# Fitting an antibody to a mixed polar and hydrophobic site

How can one binder satisfy charged side chains, exposed backbone and oily patches at once? That is the problem posed by this site on a virulence factor domain-containing protein from Pseudomonadota, where helices and strands flank a glycine-rich loop. Polar groups need partners to replace the water they lose, while methionines and aromatic rings need close packing.

Target sequence: MAALTIVSWRGIPAQVIVKQGRKSAKVLLSPRFQHAIDRAAMRAGKGGSEAYMADWQRGAPRECGDDLQAEAEAEAARIEARFDDEALKRLVRQKGLACPA

Starting antibody Fv: VH: QVQLVQSGAEVKKPGSSVKVSCKASGYSDLANAIHWVRQAPGQGLEWIGVILEESGETAYNQKFKGRATITADKSTSTAYMELSSLRSEDTAVYYCARLGFDYSTLTETPEVWGQGTLVTVSS VL: QIQLTQSPSSLSASVGDRVTITCSASSSVYSVYWYQQKPGKAPKAWIYKTSNLESGVPSRFSGSGSGTDYTLTISSLQPEDFATYYCQQQYYNPLTFGGGTKVEIK

Predicted starting complex, target first:
Amino acid sequence: MAALTIVSWRGIPAQVIVKQGRKSAKVLLSPRFQHAIDRAAMRAGKGGSEAYMADWQRGAPRECGDDLQAEAEAEAARIEARFDDEALKRLVRQKGLACPA
Amino acid sequence: QVQLVQSGAEVKKPGSSVKVSCKASGYSDLANAIHWVRQAPGQGLEWIGVILEESGETAYNQKFKGRATITADKSTSTAYMELSSLRSEDTAVYYCARLGFDYSTLTETPEVWGQGTLVTVSS
Amino acid sequence: QIQLTQSPSSLSASVGDRVTITCSASSSVYSVYWYQQKPGKAPKAWIYKTSNLESGVPSRFSGSGSGTDYTLTISSLQPEDFATYYCQQQYYNPLTFGGGTKVEIK
């Protein structure tokens, strides 16, 4: 079984990685995600600092199918749809943090 | 190994501008921060600002805000720092330094410094 | 902005001596970075995240500390350790450096 993980800076996704044994596939999200990450980091006073580097995280892996590239592309497409420009603007205002519950 | 190579020494008159380049050679990381630091003769180190290479986002030490402009060209792996309205106290060695993040290992890459660029401001 | 105060600003010691340099932050920075600089050369990254030696740094060097108080220690000073040492915090912009400690060999 292949395993899919999402790499994020705080609550903002950056890429999808799918691995199976020694094989892997990676899909970078569109540039607007990295731009949002960096703007959120600058709002937090952390742009380019140790704290910026420390807030990168890997989500819990989940099982997926054996076509690694297709699985990564499908998840990337779902993320692109879920995080429209307004969602990213909200995350930037919140310094990349999820809203309080 | 990543190396940072800076442009050569410059002699400038007061009131003019200088633009120093910093080119990376070797492999490149997906998330890179290029910092600029200066050191006046016989003095300590002073942070000027940073650019996040992928997005172009910048932050500056307030002391230099309005005079310093940091840019990057991802296609050539080159960052630039321009300092305007030069004064004699801007005479210093200007360094770039690179901090990167490897997404696959979730680790920082080793910090690398350029060789420095002497900027002399005199009339 | 985080102010880093290094102490002493200079010291003179003999080969074989134990040398300790302190770096005190105006508020918590979680870790510090140390740089070695020899005259006419760019600073070299020496210790990262408080206690991790950069590649090629001799094991006689060590770093420790937390919160606001950090140290760099040279357990047995060697002639090649003559340099100025700077601490730096990278947790908050603007990034800031200590004033430096010049180490001279008697």

All structures and binding effects here are computed predictions, not measurements. Binder residues are marked HC (heavy chain) or LC (light chain), and numbering runs sequentially along each chain. Each design is built from and compared with the current lead, the best design so far.

## Design 1

What effect do HC Ser104Tyr and LC Tyr33Asn have on affinity for the target?

Predicted affinity decreases sharply. In the starting design, the HC Ser104 backbone hydrogen-bonds to target Arg58, and LC Tyr33 rests against target Glu50. The variant has no reliable pose, so added bulk and lost aromatic packing both remain possible causes. The start remains the lead.

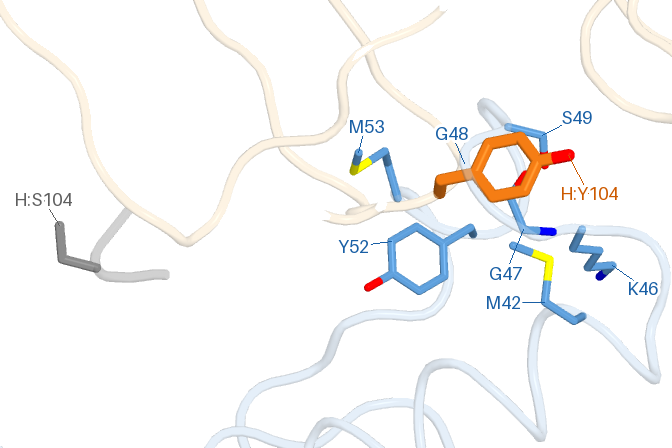
HC Ser104Tyr laid onto the earlier pose, with the old side chain gray, the new one orange, and target residues including Met42, Tyr52 and Met53 blue. These views use one predicted model apiece and draw its polar contacts as dashes; a bond that most other predictions lack is treated as absent in the text.

## Design 2

Are HC Leu106Phe and LC Ser31Ala bad news for binding?

Yes, predicted binding suffers badly, and neither is kept. HC Leu106 lies against target Arg58, while LC Ser31 hydrogen-bonds to target Glu50. Phenylalanine demands more room and alanine lacks the hydroxyl, but the variant cannot be placed confidently and the two effects cannot be separated.

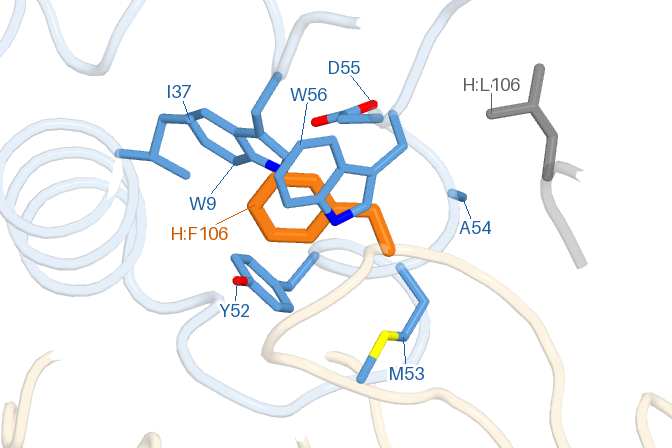
HC Leu106Phe laid onto the earlier pose, with target residues including Tyr52, Met53 and Trp56.

## Design 3

How does HC Leu52Val compare with the current lead?

It is predicted to underperform by a wide margin and is dropped. HC Leu52, in CDR-H2, nestles against target Asp38, Met42 and Gly47. Valine is shorter and branches nearer the backbone, so it may fail to span that surface, though no dependable pose confirms this.

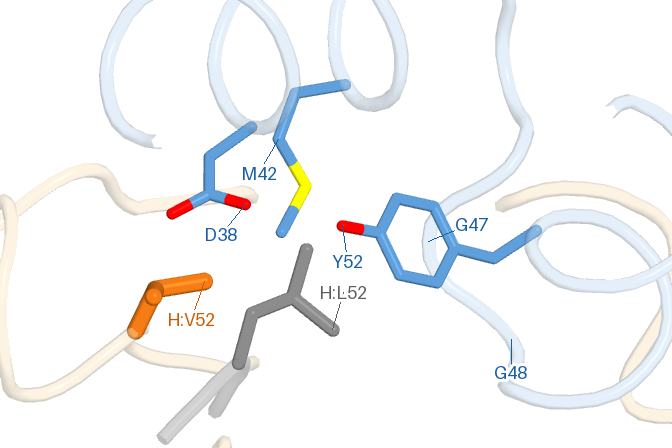
HC Leu52Val with target Asp38, Met42, Gly47, Gly48 and Tyr52.

## Design 4

What happens to binding with HC Leu52His and LC Asn93His?

It is expected to go down, so the lead stands. Polar rings replace both the leucine that covers target Asp38, Met42 and Gly47 and the CDR-L3 asparagine that hydrogen-bonds to the Gly47 backbone. The new contacts are uncertain, and either mutation could be responsible.

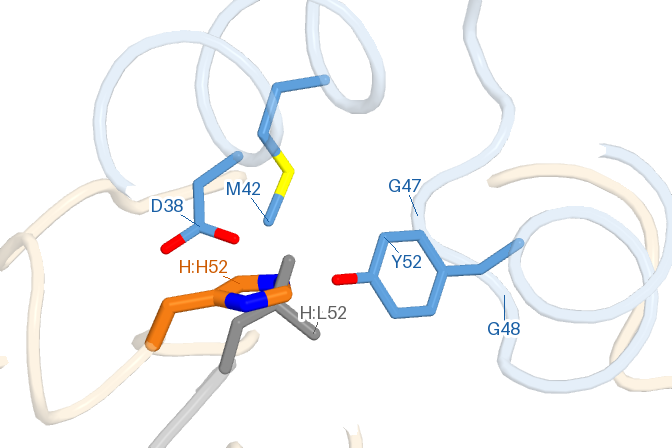
HC Leu52His with target Asp38, Met42, Gly47, Gly48 and Tyr52.

## Design 5

Does LC Asn93Asp make the binder less sticky toward the target?

Yes, it is predicted to be far less sticky and is set aside. Aspartate keeps asparagine's size but trades its neutral amide for a charge. At that length, a carboxylate may be poorly placed to keep the bond to the target's Gly47 backbone, although the variant's pose is unresolved.

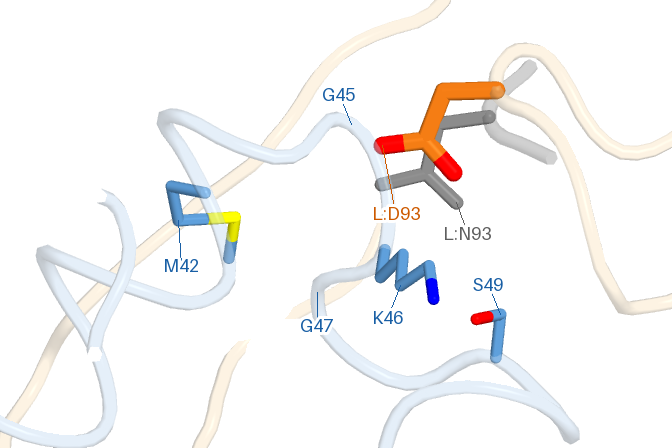
LC Asn93Asp laid onto the earlier pose, with target residues including Gly45, Lys46 and Gly47.

## Design 6

How do HC Phe101Ile and LC Tyr91Glu affect affinity?

Computed affinity decreases steeply, and both are discarded. HC Phe101 covers target Met53 and Trp56, while LC Tyr91 touches target Ala51 and bonds through its backbone to target Ser49. Removing two rings plausibly costs packing, but no trustworthy pose shows what takes their place.

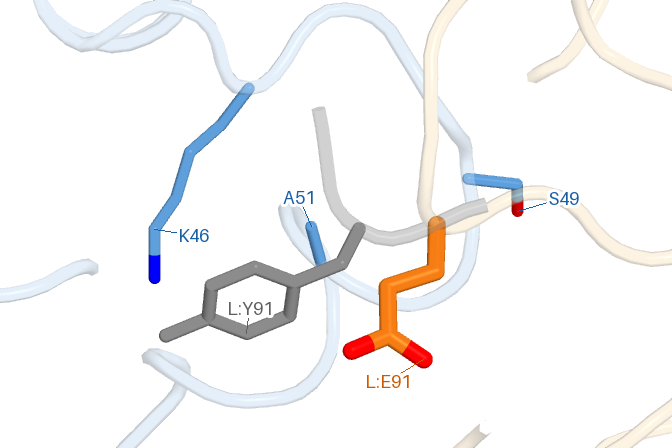
LC Tyr91Glu with target Lys46, Ser49 and Ala51.

## Design 7

Do HC Glu108His and LC Asn93Glu spell trouble for binding?

No, predicted binding rises, and this design becomes the current lead. HC His108 gives up the glutamate's contact with target Met53, while LC Glu93 retains a hydrogen bond to the target's Gly47 backbone.

Elsewhere, HC Leu30 meets target Leu28, and the backbones of HC Tyr103 and HC Thr105 gain bonds to target Gln15 and Arg58, respectively. HC Tyr103 loses its bond to target Gln34. This comparison alone cannot credit either mutation.

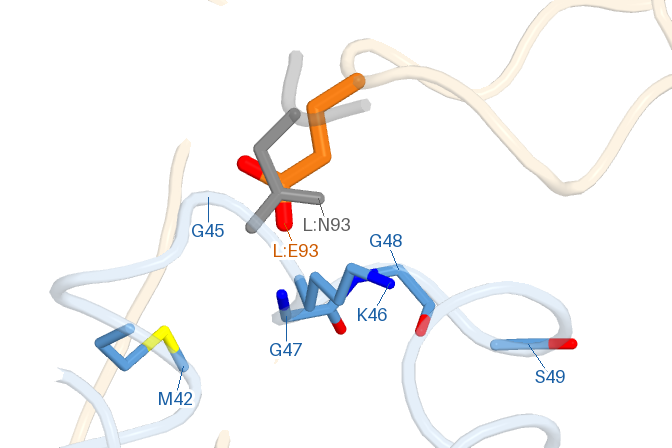
LC Asn93Glu with target Met42 and Gly45 through Ser49.

## Design 8

How does HC Tyr103Ile measure up to the current lead?

It is predicted to roughly match the lead and is not adopted. Isoleucine keeps the tyrosine's contact with target Trp56 but loses the packing against target Tyr52 and the backbone bond to target Gln15. Hydrophobic contact with the tryptophan may be enough at this CDR-H3 position.

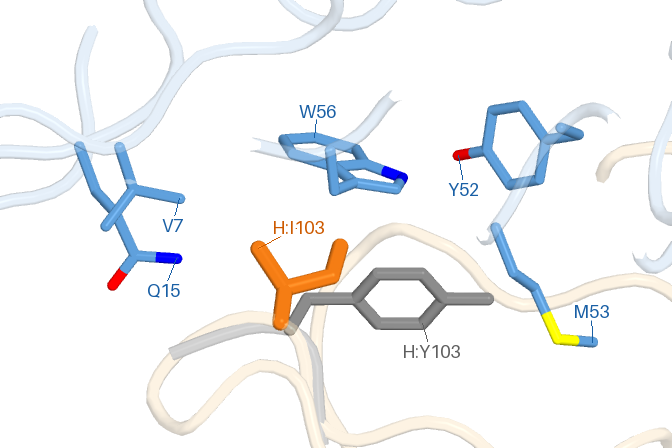
HC Tyr103Ile with target residues including Gln15, Tyr52 and Trp56.

## Design 9

What becomes of binding with HC Leu52Val and HC Glu54Thr?

It is expected to go far down, leaving the lead unchanged. In the lead, HC Leu52 contacts target Asp38 and Met42, while HC Glu54 touches target Gln34 and hydrogen-bonds to target His35. No reliable pose emerges. The valine was already costly alone in design 3, so the threonine's share is unknown.

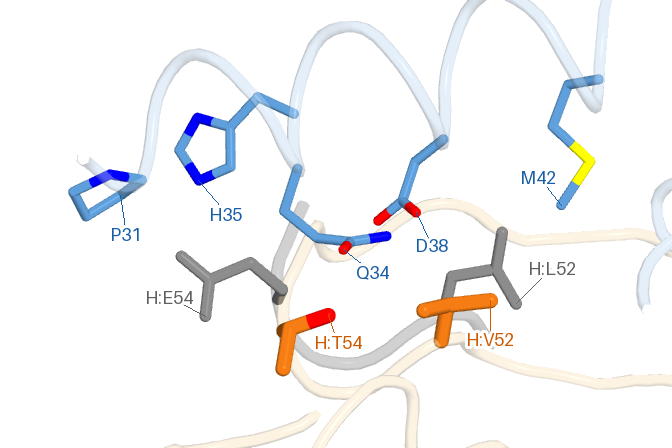
HC Glu54Thr and HC Leu52Val laid onto the earlier pose, with target residues including Gln34, His35, Asp38 and Met42.

## Design 10

With HC Leu99Val, does the binder become less sticky?

No, it is predicted to become stickier, and it takes over as the current lead. Valine touches the same target residues as leucine, Ser49 and Met53, so its own contacts do not explain the gain.

The smaller side chain may let the interface settle differently. HC His35 gains a hydrogen bond to target Ser49, LC Tyr91 gains one to target Lys46, and HC Leu52 reaches target Tyr52. Meanwhile, HC Glu54 and HC Ser55 lose some contact with target His35 and Asp38.

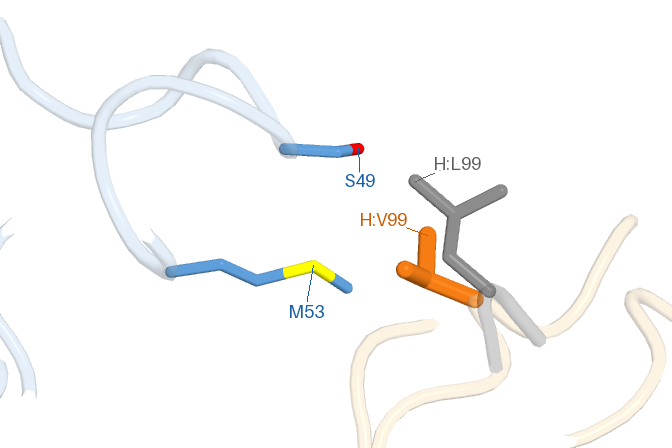
HC Leu99Val with target Ser49 and Met53.

## Design 11

What effect does LC Glu93Ser have on affinity?

Predicted affinity decreases greatly, so glutamate stays. It touches target Gly47 and bonds to its backbone, whereas serine makes no lasting contact. Bonds from HC His35 and LC Gln90 to target Ser49 also vanish, as does HC Leu52's contact with target Tyr52. Serine may be too short to secure the loop.

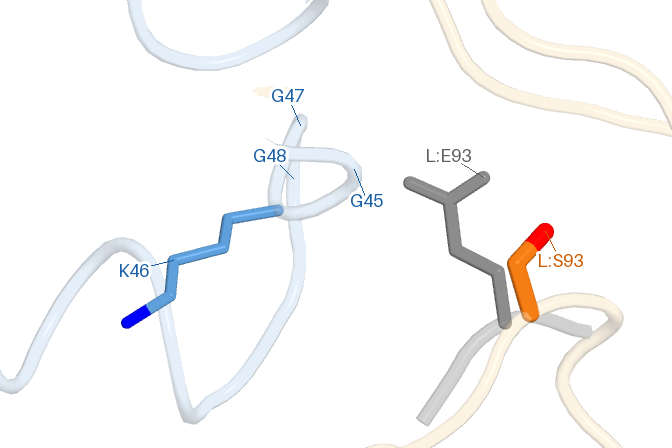
LC Glu93Ser with target Gly45, Lys46, Gly47 and Gly48.

## Design 12

Is pairing HC Glu54Asp with HC Ser104Phe bad news for binding?

Yes, modelled binding suffers heavily, and the pair is dropped. HC Glu54 contacts target Gln34 and His35, which the shorter aspartate only grazes. HC Phe104 loses the serine's backbone bond to target Arg58, and LC Gln90 lets go of target Ser49. Lost reach, added bulk or both could be to blame.

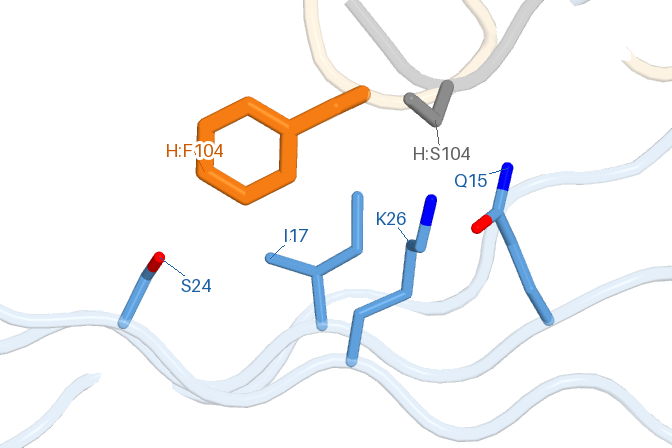
HC Ser104Phe with target Gln15, Ile17, Ser24 and Lys26.

## Design 13

How do HC Ala59Phe and HC Ser104Lys fare against the current lead?

They are predicted to fall far short and are not kept. HC Phe59 touches target Met42 just as alanine does. HC Lys104 loses the backbone bond to target Arg58 and merely brushes target Gln15. Contacts from HC Leu30 to target Leu28 and HC Val99 to target Met53 also disappear. Crowding at either mutated position is plausible.

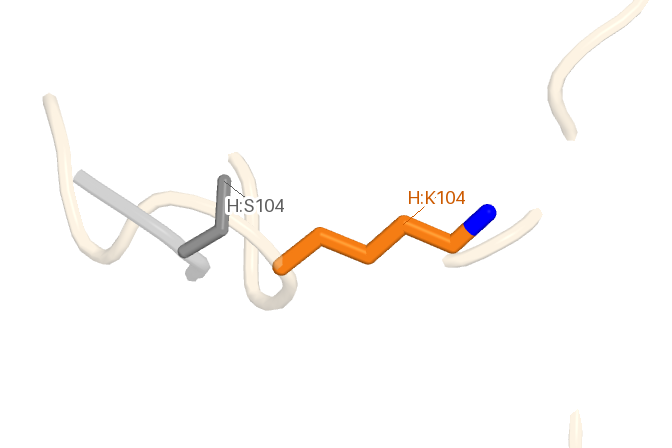
HC Ser104Lys with the old binder laid onto the new pose and no target residue close enough to draw.

## Design 14

What happens to binding with LC Tyr30Lys and LC Tyr91Ala?

It is expected to plunge, so both tyrosines stay. LC Tyr30 only skims target Glu50, but LC Tyr91 hydrogen-bonds to target Lys46 and lies against target Glu50 and Ala51. Neither replacement holds a steady contact.

HC Ser55 gains a backbone bond to target Asp38, but HC His35 and LC Gln90 lose bonds to the target's Ser49–Glu50 segment. The contacts suggest LC Tyr91 is the greater loss, without isolating it.

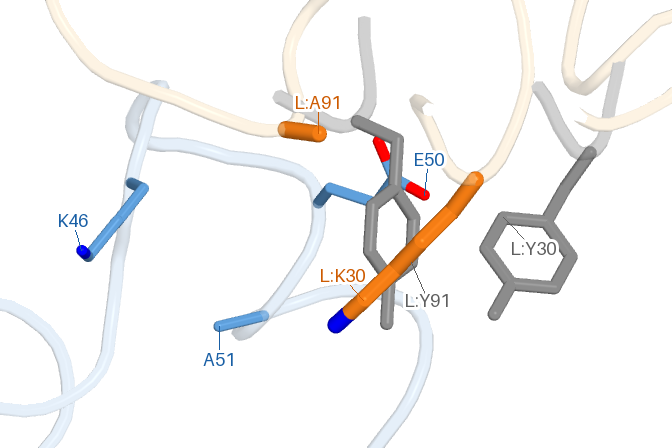
LC Tyr91Ala and LC Tyr30Lys with target Lys46, Glu50 and Ala51.

## Design 15

Do HC Thr58Ile and LC Ser31Glu leave the binder less sticky?

Yes, much less sticky by prediction, and the lead holds. HC Thr58 has only marginal contact with target Met42, while LC Ser31 hydrogen-bonds to target Glu50. A second carboxylate there could repel that glutamate, but the uncertain pose and paired mutation leave this an inference.

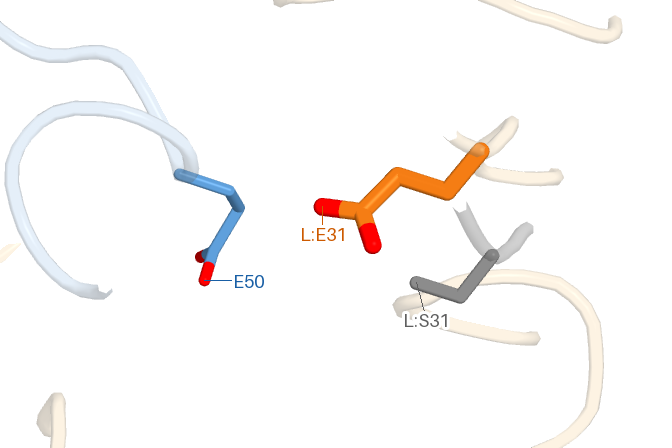
LC Ser31Glu with target Glu50.

## Design 16

How does HC His108Glu affect affinity for the target?

Predicted affinity increases, making this the current lead. Histidine has no stable target contact, whereas the restored glutamate rests against target Met53, presumably through its methylene groups. HC Phe101 gains packing against target Ser49 and Tyr52, and HC Tyr103 hydrogen-bonds to that same tyrosine, although HC Leu30, HC Glu54 and HC Val99 lose contacts.

This hints that LC Asn93Glu drove the gain in design 7, though HC Leu99Val has since changed the background.

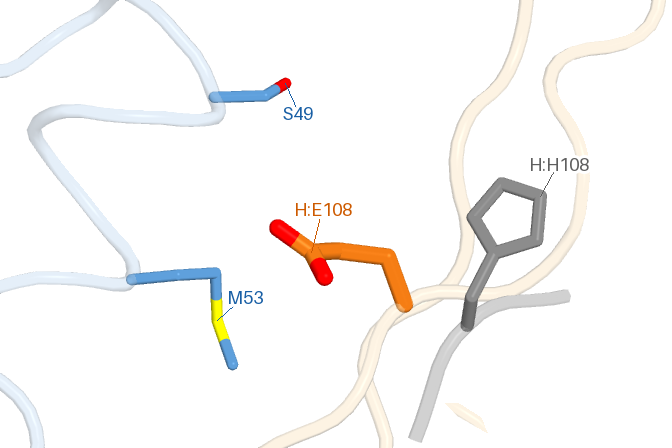
HC His108Glu with target Ser49 and Met53, the old binder laid onto the new pose.

## Design 17

Is HC Tyr103Ile bad news for binding in this lead?

No, predicted binding is about the same, and tyrosine is retained. Isoleucine gives up contact with target Gln34 and Tyr52, hydrogen bond included, but keeps target Trp56 and adds target Gln15. HC Phe101 shifts from target Ser49 and Tyr52 to Trp56, and LC Gln90 gains a backbone bond to target Ser49. These exchanges may offset one another.

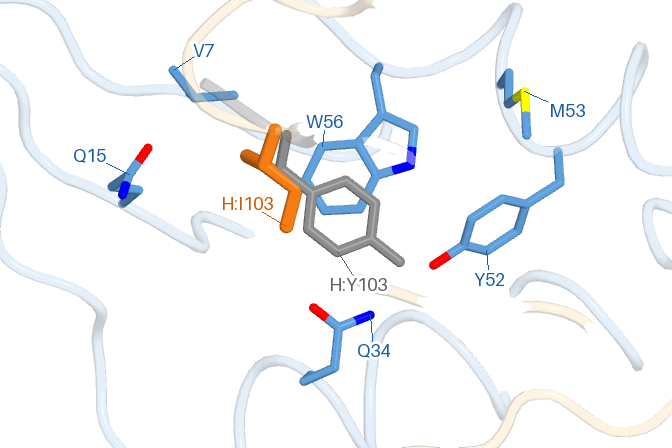
HC Tyr103Ile with target residues including Gln15, Gln34, Tyr52 and Trp56.

## What this target wants from a binder

Design 16 is the best overall, with far better predicted binding than the start. It differs from the start only by HC Leu99Val and LC Asn93Glu.

Final sequence: VH: QVQLVQSGAEVKKPGSSVKVSCKASGYSDLANAIHWVRQAPGQGLEWIGVILEESGETAYNQKFKGRATITADKSTSTAYMELSSLRSEDTAVYYCARVGFDYSTLTETPEVWGQGTLVTVSS VL: QIQLTQSPSSLSASVGDRVTITCSASSSVYSVYWYQQKPGKAPKAWIYKTSNLESGVPSRFSGSGSGTDYTLTISSLQPEDFATYYCQQQYYEPLTFGGGTKVEIK

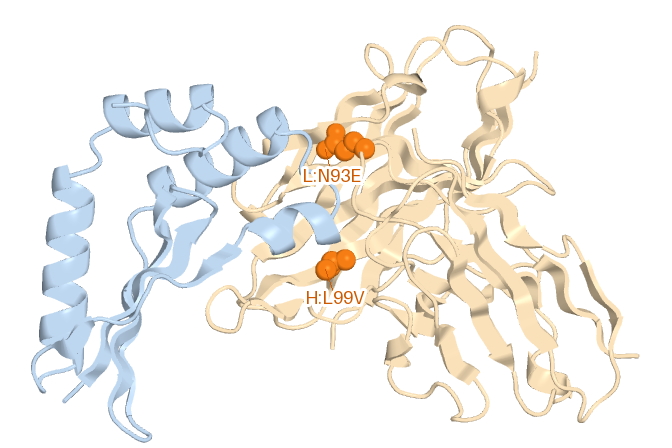
The whole final complex, with the target pale blue, the binder pale orange and side chains that differ from the start as orange spheres.

Around the target's glycine-rich loop and the adjoining helix, the predictions favor glutamate at LC 93, apparently for its reach to the target's Gly47 backbone. Neutral asparagine also makes that bond, while aspartate and serine fare poorly. The favored design also has tyrosine at LC 91 for target Lys46 and Ala51, with a small hydroxyl at LC 31 and a ring at LC 33 for target Glu50, though those three change only in paired mutations.

Against target Asp38 and Met42, the predictions favor leucine over valine at HC 52. Nearby, the unvaried HC Ser55 hydrogen-bonds to target Asp38 and HC Glu57 forms a salt bridge with target Arg39.

Around target Tyr52, Met53 and Trp56, they favor compact valine at HC 99 and glutamate over histidine at HC 108, alongside the ring of HC Phe101. HC 103 accepts either tyrosine or isoleucine. Along the target's strands, HC Ser104 bonds to target Gln15, Lys26 and Arg58, and HC Leu106 supplies hydrophobic packing.

The predictions argue against shortening HC 52 or LC 93. More tentatively, since the evidence comes from pairs, they also disfavor bulk at HC 104, an acid at LC 31, and removing the rings at HC 101 or LC 91.